# Fitting a nanobody to an importin domain

How do you grip a surface that mixes small greasy side chains with acids and exposed backbone? Burying the greasy parts pays, but every polar group pulled out of water needs a new partner. That is the problem posed by this site, a patch of helices and loops on an importin N-terminal domain-containing protein from Digenea.

The target, possibly one domain of the full protein: MDATAESVASAFAVVLGQEQGDRRLAEQRLTALEVLDSYPIVLANLTTDEQVAVGIRQLAAITLKQYVYNHWSETECPNFKPPQPSDEKPTTEL

The starting nanobody: QVQLVESGGGLVQVGGSLRLSCVVSGSTFSISTVGWYRQAPGKRREMVADITAEGSTNYAGSVKGRFTISRDNAKKTSYLQMNNVKPEDTGVYYCRLRGVSEYWGQGTQVTVSS

Modelled complex:
Amino acid sequence: MDATAESVASAFAVVLGQEQGDRRLAEQRLTALEVLDSYPIVLANLTTDEQVAVGIRQLAAITLKQYVYNHWSETECPNFKPPQPSDEKPTTEL
Amino acid sequence: QVQLVESGGGLVQVGGSLRLSCVVSGSTFSISTVGWYRQAPGKRREMVADITAEGSTNYAGSVKGRFTISRDNAKKTSYLQMNNVKPEDTGVYYCRLRGVSEYWGQGTQVTVSS
Repeated sequence: MDATAESVASAFAVVLGQEQGDRRLAEQRLTALEVLDSYPIVLANLTTDEQVAVGIRQLAAITLKQYVYNHWSETECPNFKPPQPSDEKPTTEL
Repeated sequence: QVQLVESGGGLVQVGGSLRLSCVVSGSTFSISTVGWYRQAPGKRREMVADITAEGSTNYAGSVKGRFTISRDNAKKTSYLQMNNVKPEDTGVYYCRLRGVSEYWGQGTQVTVSS
């Protein structure tokens, strides 16, 4: 059961106006989902799923990019080269 | 949760027309690909047509030019218009919803009589 992926996609659909729903509630759900260890994996899976609407895939990709940027300093990969002159603050969506 | 209900099946004469409907309850319809599949007795379930969230369609060769799939996101409904039906179109027709998860309906019987 991929309940996290369905929750992210449903919330994205409301935020994008593709489904009816309470946008503030959808944003609250996304904030809660963002702390899960599985969140970046879910975003990657959504980004590549050709049977999911293109708008959802695009938003997942943008969100994953922002997630990686915001969590870059927490990476423990020994071959990772940190970007400079990044100040490590969150960027705007895009 | 997500439920798919097919309707519109029944008996149709060779060369006739029939329109199947698949009504979806739940919030995932607009972001999902909808497909129609069929299964005749003793045969494997086969794809008939599908339609993406963006409206791109794909058809099995055996129905191309005779069947038309469409969707209405406001009504959360997909339609399969079957024209010029043939005996080999007889079978149980299933609606499939594929987005993040996969869902199937219970099916509707179509019988083509000569």

All structures and binding outcomes here are computed, not measured in the lab. Residues are numbered sequentially along each chain, without an antibody numbering scheme.

In the starting model, the binder's CDR1 loop sets I31 against target A9, A53 and I56, while T33 hydrogen-bonds to the backbone of target Q51. CDR2 meets target A53 and V54, CDR3 reaches target A5, E6, D49 and Q51, and framework K76 forms a salt bridge with target E19. This design is the first lead, and each mutant is built from the current lead and compared with it.

1. S32T in CDR1 and R98K in CDR3 together make the binder much stickier toward the target, by prediction. Position 32 only grazes target Q51, before and after. K98 still rests against Q51 but lacks the arginine's salt bridge to target D49. Elsewhere, binder S27 gains a hydrogen bond to target S10 and binder I31 adds packing on target A13 and Q18, while binder E54 stops packing on target V54. A better-seated CDR1 may outweigh the losses, though neither swap can be credited alone. Both carry forward in the new lead.

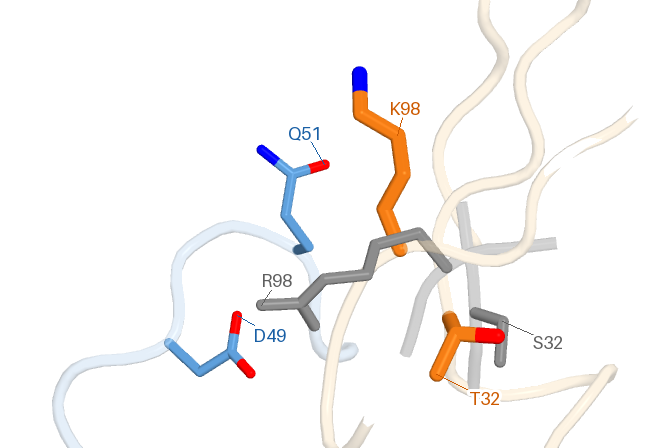
R98K and S32T beside target D49 and Q51, with old side chains in gray, new ones in orange and target residues in blue. Throughout, dashed lines are the polar contacts of just the one model drawn; the discussion ignores those that don't recur across predictions.

2. The modeled complex suggests that E54D in CDR2 with K98R loosens binding. The shorter aspartate loses glutamate's hydrogen bond to the backbone of target V54 and finds no steady replacement. The restored arginine lies against target Q51 without recovering its salt bridge, and binder S27 lets go of target S10. Lost hydrogen bonds plausibly explain the decline. The lead stays.

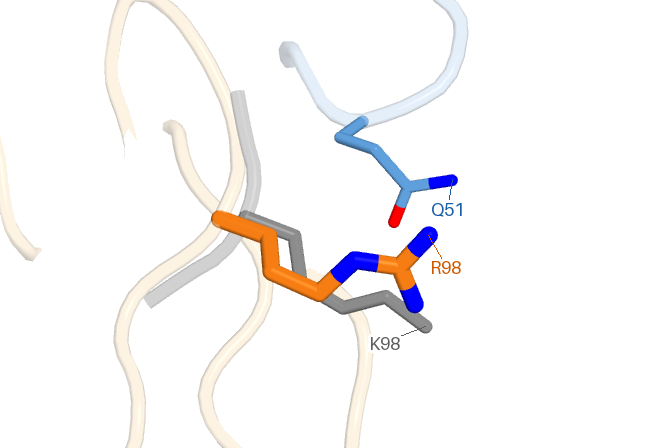
K98R beside target Q51.

3. With T28S and I31F, both in CDR1, predicted target engagement falls. S28 makes a hydrogen bond to target E6, which the threonine only brushed. F31 keeps the backbone bond to target A53, but its packing trades target Q18 for S10. Over in CDR3, V100 loses target A9 and S101 loses its hydrogen bond to target E6. The ring may be nudging the binder out of position, though the swaps are not separated. Neither is kept.

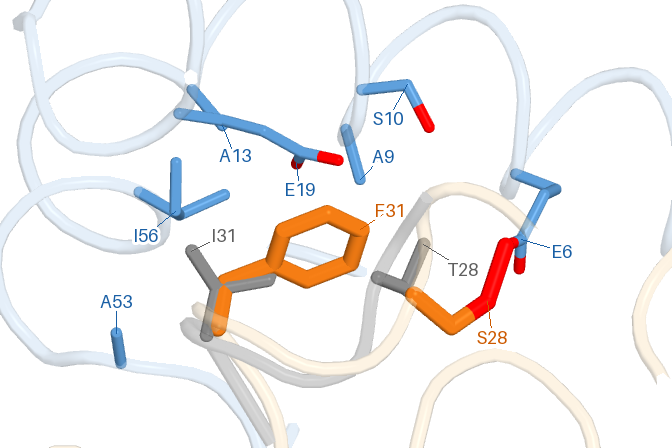
I31F and T28S among target E6, A9, S10, A13, E19, A53 and I56.

4. G99Y and V100H in CDR3 are predicted to leave the binder far less sticky. In the lead, G99 skims target D49, Q51 and V52, while V100 packs on target A5, E6 and A9 and bonds to D49 through its backbone. The mutant has no reliable docked position, so its contacts cannot be read. Two rings may be too much for this space. The lead is unchanged.

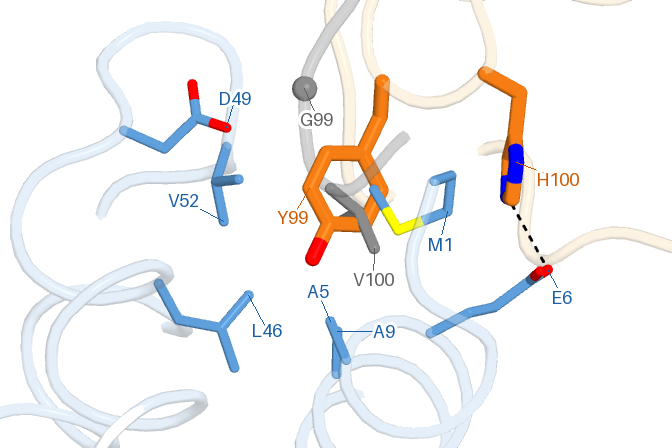
G99Y and V100H with target M1, A5, E6, A9, L46, D49 and V52.

5. Modeling suggests that S27R in CDR1 with E54W in CDR2 greatly loosens binding. The original side chains hydrogen-bond to target S10 and to the backbone of target V54, respectively. Their replacements are much larger, and the model cannot place the mutant with confidence. Crowding or lost polar partners could be responsible. Both swaps are dropped.

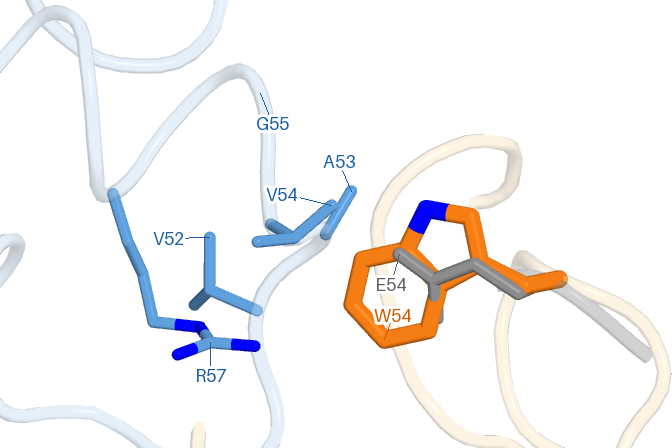
E54W laid onto the earlier design's pose, near target V52, A53, V54, G55 and R57.

6. Y103L in CDR3 reduces predicted engagement. The tyrosine both packs against and hydrogen-bonds to target E6, whereas leucine, shorter and without a hydroxyl, makes no lasting contact. The bonds from binder S27 to target S10 and from binder V100 to target D49 also disappear. This single swap suggests that the tyrosine helps steady the wider interface. Y103 stays.

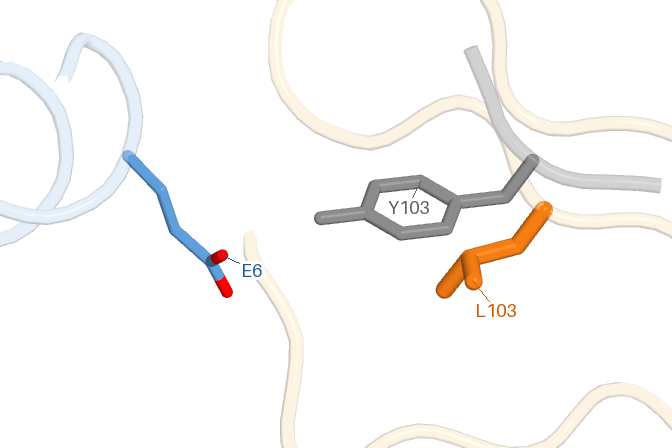
Y103L beside target E6.

7. A53W in CDR2 renders the binder far less sticky in the prediction. Binder A53 sits against the target's own A53, a contact between very small side chains. With tryptophan there, no convincing complex emerges. The likely reason is that an indole cannot fit where a methyl group did. The lead keeps its alanine.

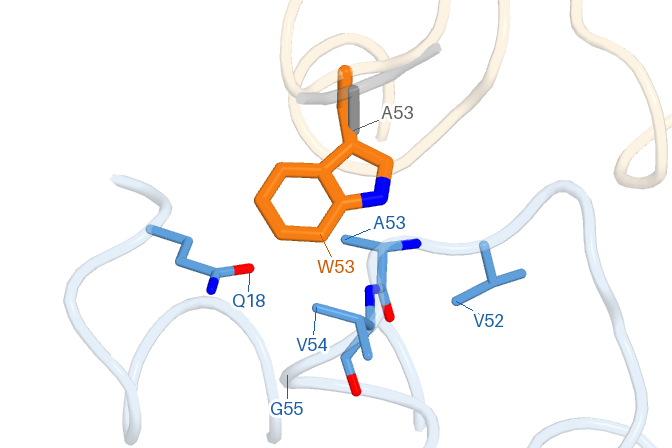
Binder swap A53W laid onto the earlier design's pose, near target Q18, V52, A53, V54 and G55.

8. The model suggests that S30N in CDR1 with T52N in CDR2 tightens binding. Like the serine, N30 hydrogen-bonds to target E19 and to the backbone of target Q18, a job that suits an amide. Position 52 has no steady target contact in either form. The contacts therefore do not explain the gain or say which swap supplies it. This mutant becomes the current lead.

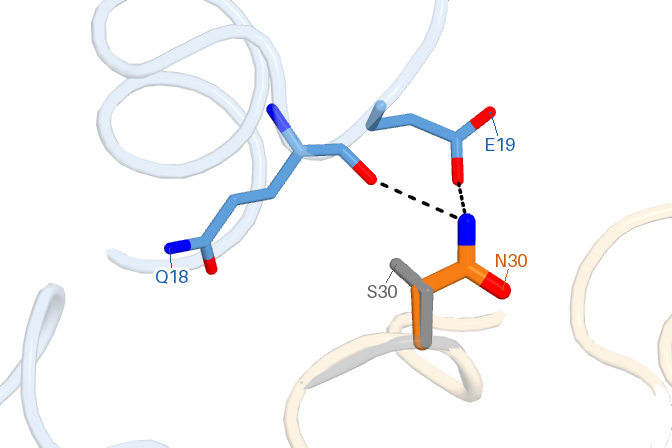
S30N beside target Q18 and E19.

9. For I31P in CDR1 with G99P in CDR3, predicted engagement drops sharply. In the lead, I31 nestles among target A9, A13, Q18, A53 and I56 and shares a backbone hydrogen bond with that A53, while G99 lightly touches the target loop around Q51. The mutant finds no dependable pose. Proline restricts the backbone and has no amide hydrogen, so either swap could distort its loop. Neither carries forward.

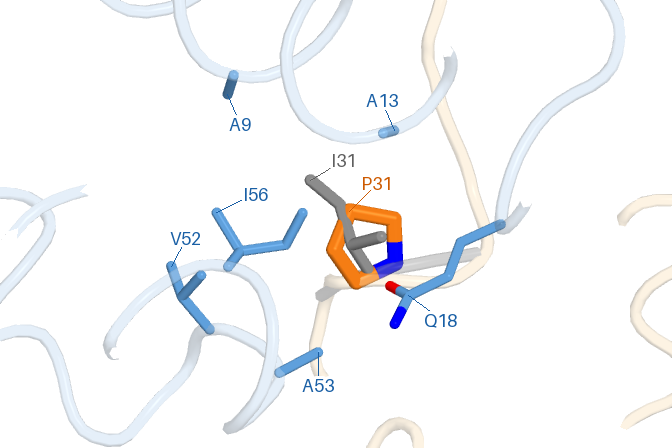
I31P laid onto the earlier design's pose, among target A9, A13, Q18, V52, A53 and I56.

10. E54D on its own is predicted to make the binder much less sticky. In this lead, E54 packs on target V54 and hydrogen-bonds to its backbone, and aspartate does neither. Binder I31 also loses its packing on target A53, and binder T33 loses a bond to the backbone of target Q51. The charge is the same, so the missing methylene, and the reach it provides, is the likely cause. E54 stays.

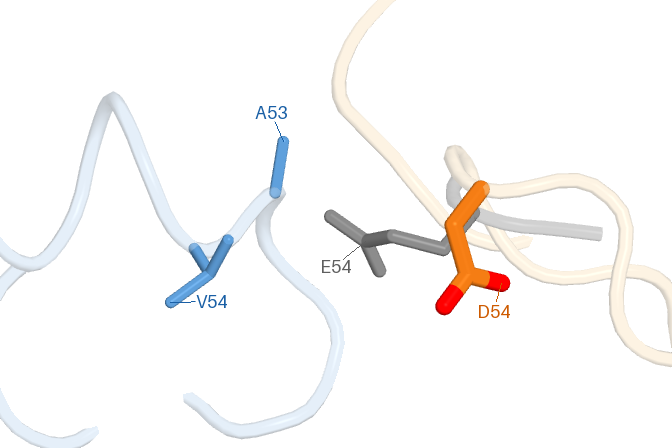
E54D beside target A53 and V54.

11. The computed result for N30Q is much looser binding. Glutamine offers the same amide that N30 presents to target Q18 and E19, one carbon farther out, yet the mutant cannot be docked with confidence. Since serine and asparagine both make these bonds, the position seems to need a short polar side chain. The lead keeps N30.

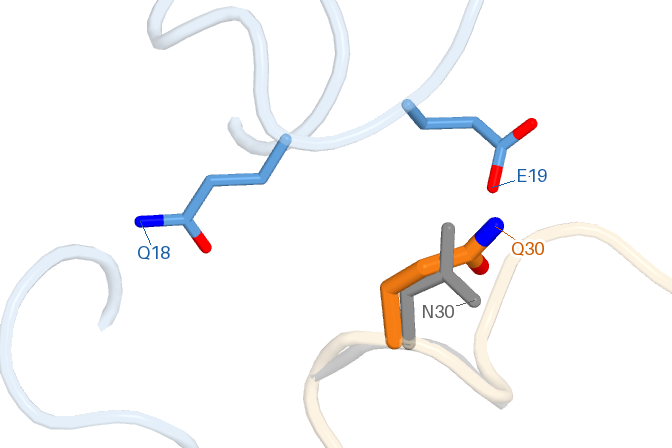
N30Q laid onto the earlier design's pose, beside target Q18 and E19.

12. I31P alone sharply reduces predicted engagement. Again there is no trustworthy pose, so this swap is enough to upset the model without G99P. Proline probably cannot reproduce isoleucine's packing between target A9, A13 and I56, or hold the backbone in shape for its bond to target A53. The swap is dropped.

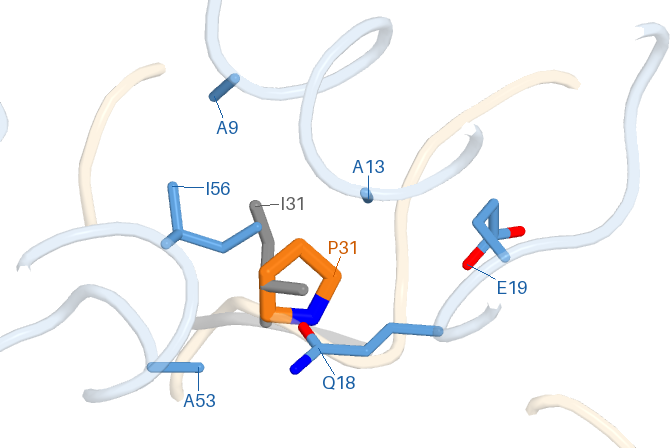
I31P among target A9, A13, Q18, E19, A53 and I56.

13. I31S with K98T renders the binder far less sticky, according to the model. Serine has little nonpolar surface to offer the target patch that I31 covers, and threonine is much shorter than the lysine lying against target Q51. No clear binding arrangement survives. Lost packing is a reasonable guess, though it cannot be pinned on one swap. The lead stands.

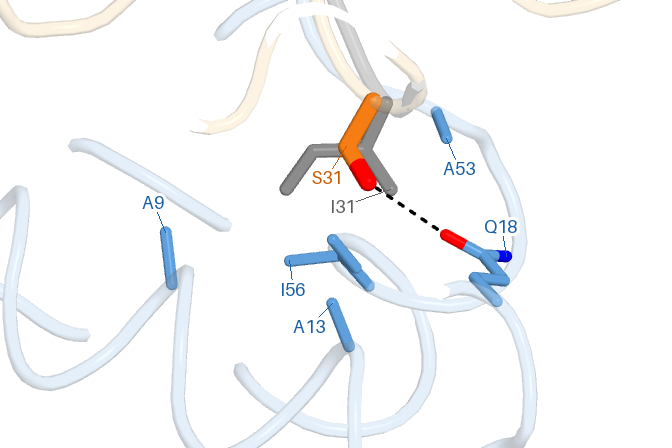
I31S among target A9, A13, Q18, A53 and I56.

14. The modeled complex suggests that K98N with V100H loosens binding. N98 keeps the packing on target Q51 and adds a hydrogen bond to it. H100 touches target M1 and E6, giving up valine's contacts with target A5, A9 and D49, and binder G99 forms a backbone bond with target M1. Binder S101 loses its hydrogen bond to target E6, and binder Y103 its packing there. CDR3 appears to shift toward the target's N-terminus, gaining less than it surrenders. Neither swap is kept.

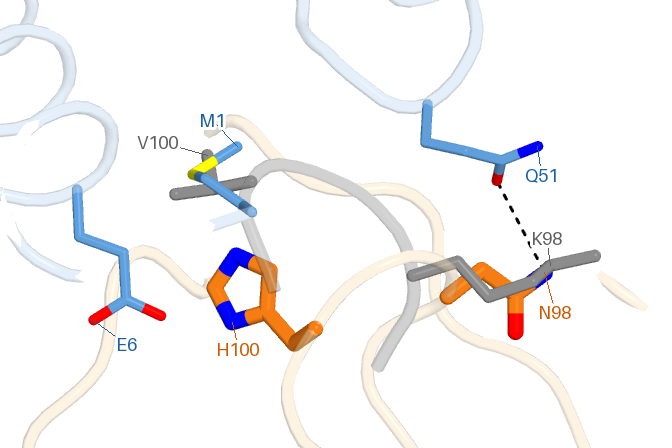
V100H and K98N with target M1, E6 and Q51, the old binder laid onto the new pose.

15. With I31K and Y103H, predicted engagement is far lower. Lysine brings a charge to the largely nonpolar target patch under I31, and histidine may be too short to copy tyrosine's hydrogen bond to target E6. These remain inferences, because the model settles on no credible complex. The lead is unchanged.

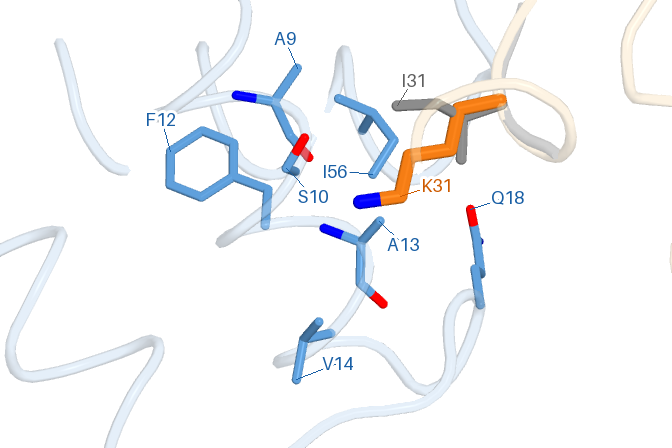
I31K laid onto the earlier design's pose, among target A9, S10, F12, A13, V14, Q18 and I56.

16. T28N in CDR1 makes the binder stickier in the prediction. Threonine only brushes target E6 and S10. Asparagine hydrogen-bonds to the backbone of both and to the E6 side chain, and it packs against target A9 and S10. Its amide can donate and accept hydrogen bonds, and it seems to have the right reach for this helix. The mutant becomes the current lead.

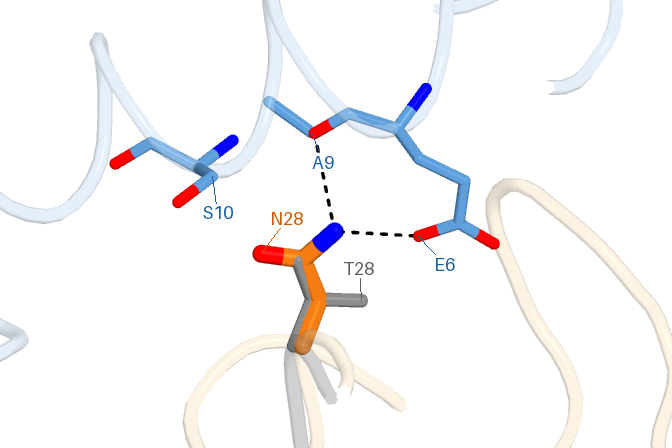
T28N beside target E6, A9 and S10.

17. Modeling suggests that I31Y greatly loosens binding. Tyrosine keeps the backbone bond to target A53 and packs on target A9, A13 and I56, picking up S10 but losing side-chain packing on Q18 and A53. Binder S101 gains packing on target E6, but binder N28 loses its hydrogen bonds to E6 and its contact with A9. As with phenylalanine, the ring appears to fit at its neighbors' expense. I31 stays.

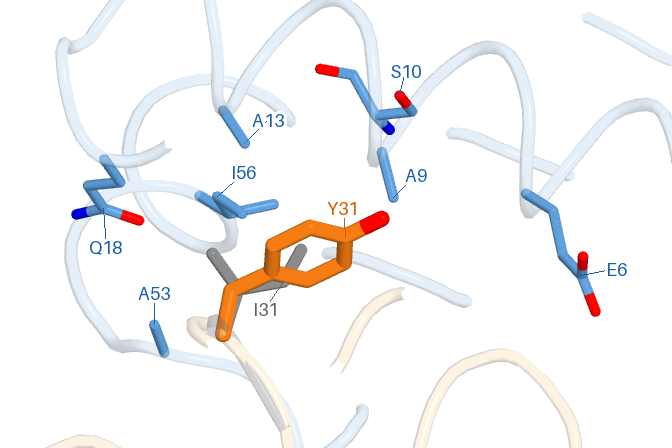
I31Y among target E6, A9, S10, A13, Q18, A53 and I56.

The best design overall is mutant 16, which carries T28N, S30N, S32T, T52N and R98K. Its interface is modeled with confidence, and it is predicted to bind far better than the starting nanobody.

Its sequence: QVQLVESGGGLVQVGGSLRLSCVVSGSNFNITTVGWYRQAPGKRREMVADINAEGSTNYAGSVKGRFTISRDNAKKTSYLQMNNVKPEDTGVYYCRLKGVSEYWGQGTQVTVSS

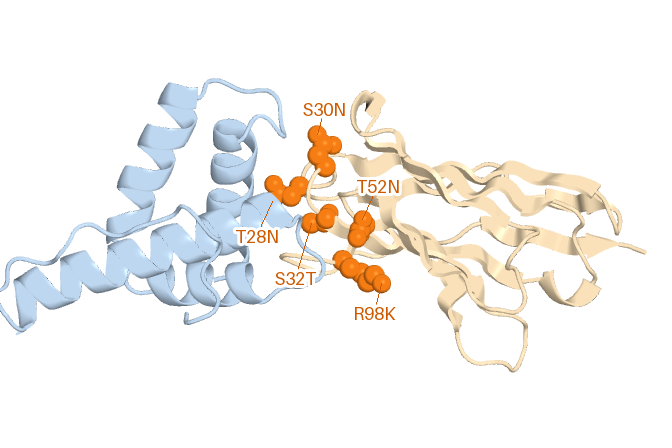
The whole final complex, with the target in pale blue, the binder in pale orange and side chains that differ from the start as orange spheres.

So what does this target want? The predictions favor a compact, branched hydrophobe at binder position 31, filling the patch around target A9, A13, A53 and I56. Every mutant that replaces that isoleucine scores worse, whether with an aromatic ring, proline, serine or lysine. Around it they favor short polar side chains: N28 on the helix at target E6 and S10, and N30 at target Q18 and E19, where glutamine appears too long. Binder T33 bonds to target Q51 and binder K76 pairs with target E19, though neither is varied here.

In CDR2, the predictions favor a small residue at 53 and glutamate's full reach at 54, to meet the backbone of target V54. In CDR3, they favor keeping G99 and V100, with S101 and Y103 as hydrogen-bond partners for target E6. K98 belongs to the best design, but like T32 and N52 it is never tested alone. The things to avoid are bulky rings at close contacts, proline at 31, and changes in length that pull a polar group away from its partner.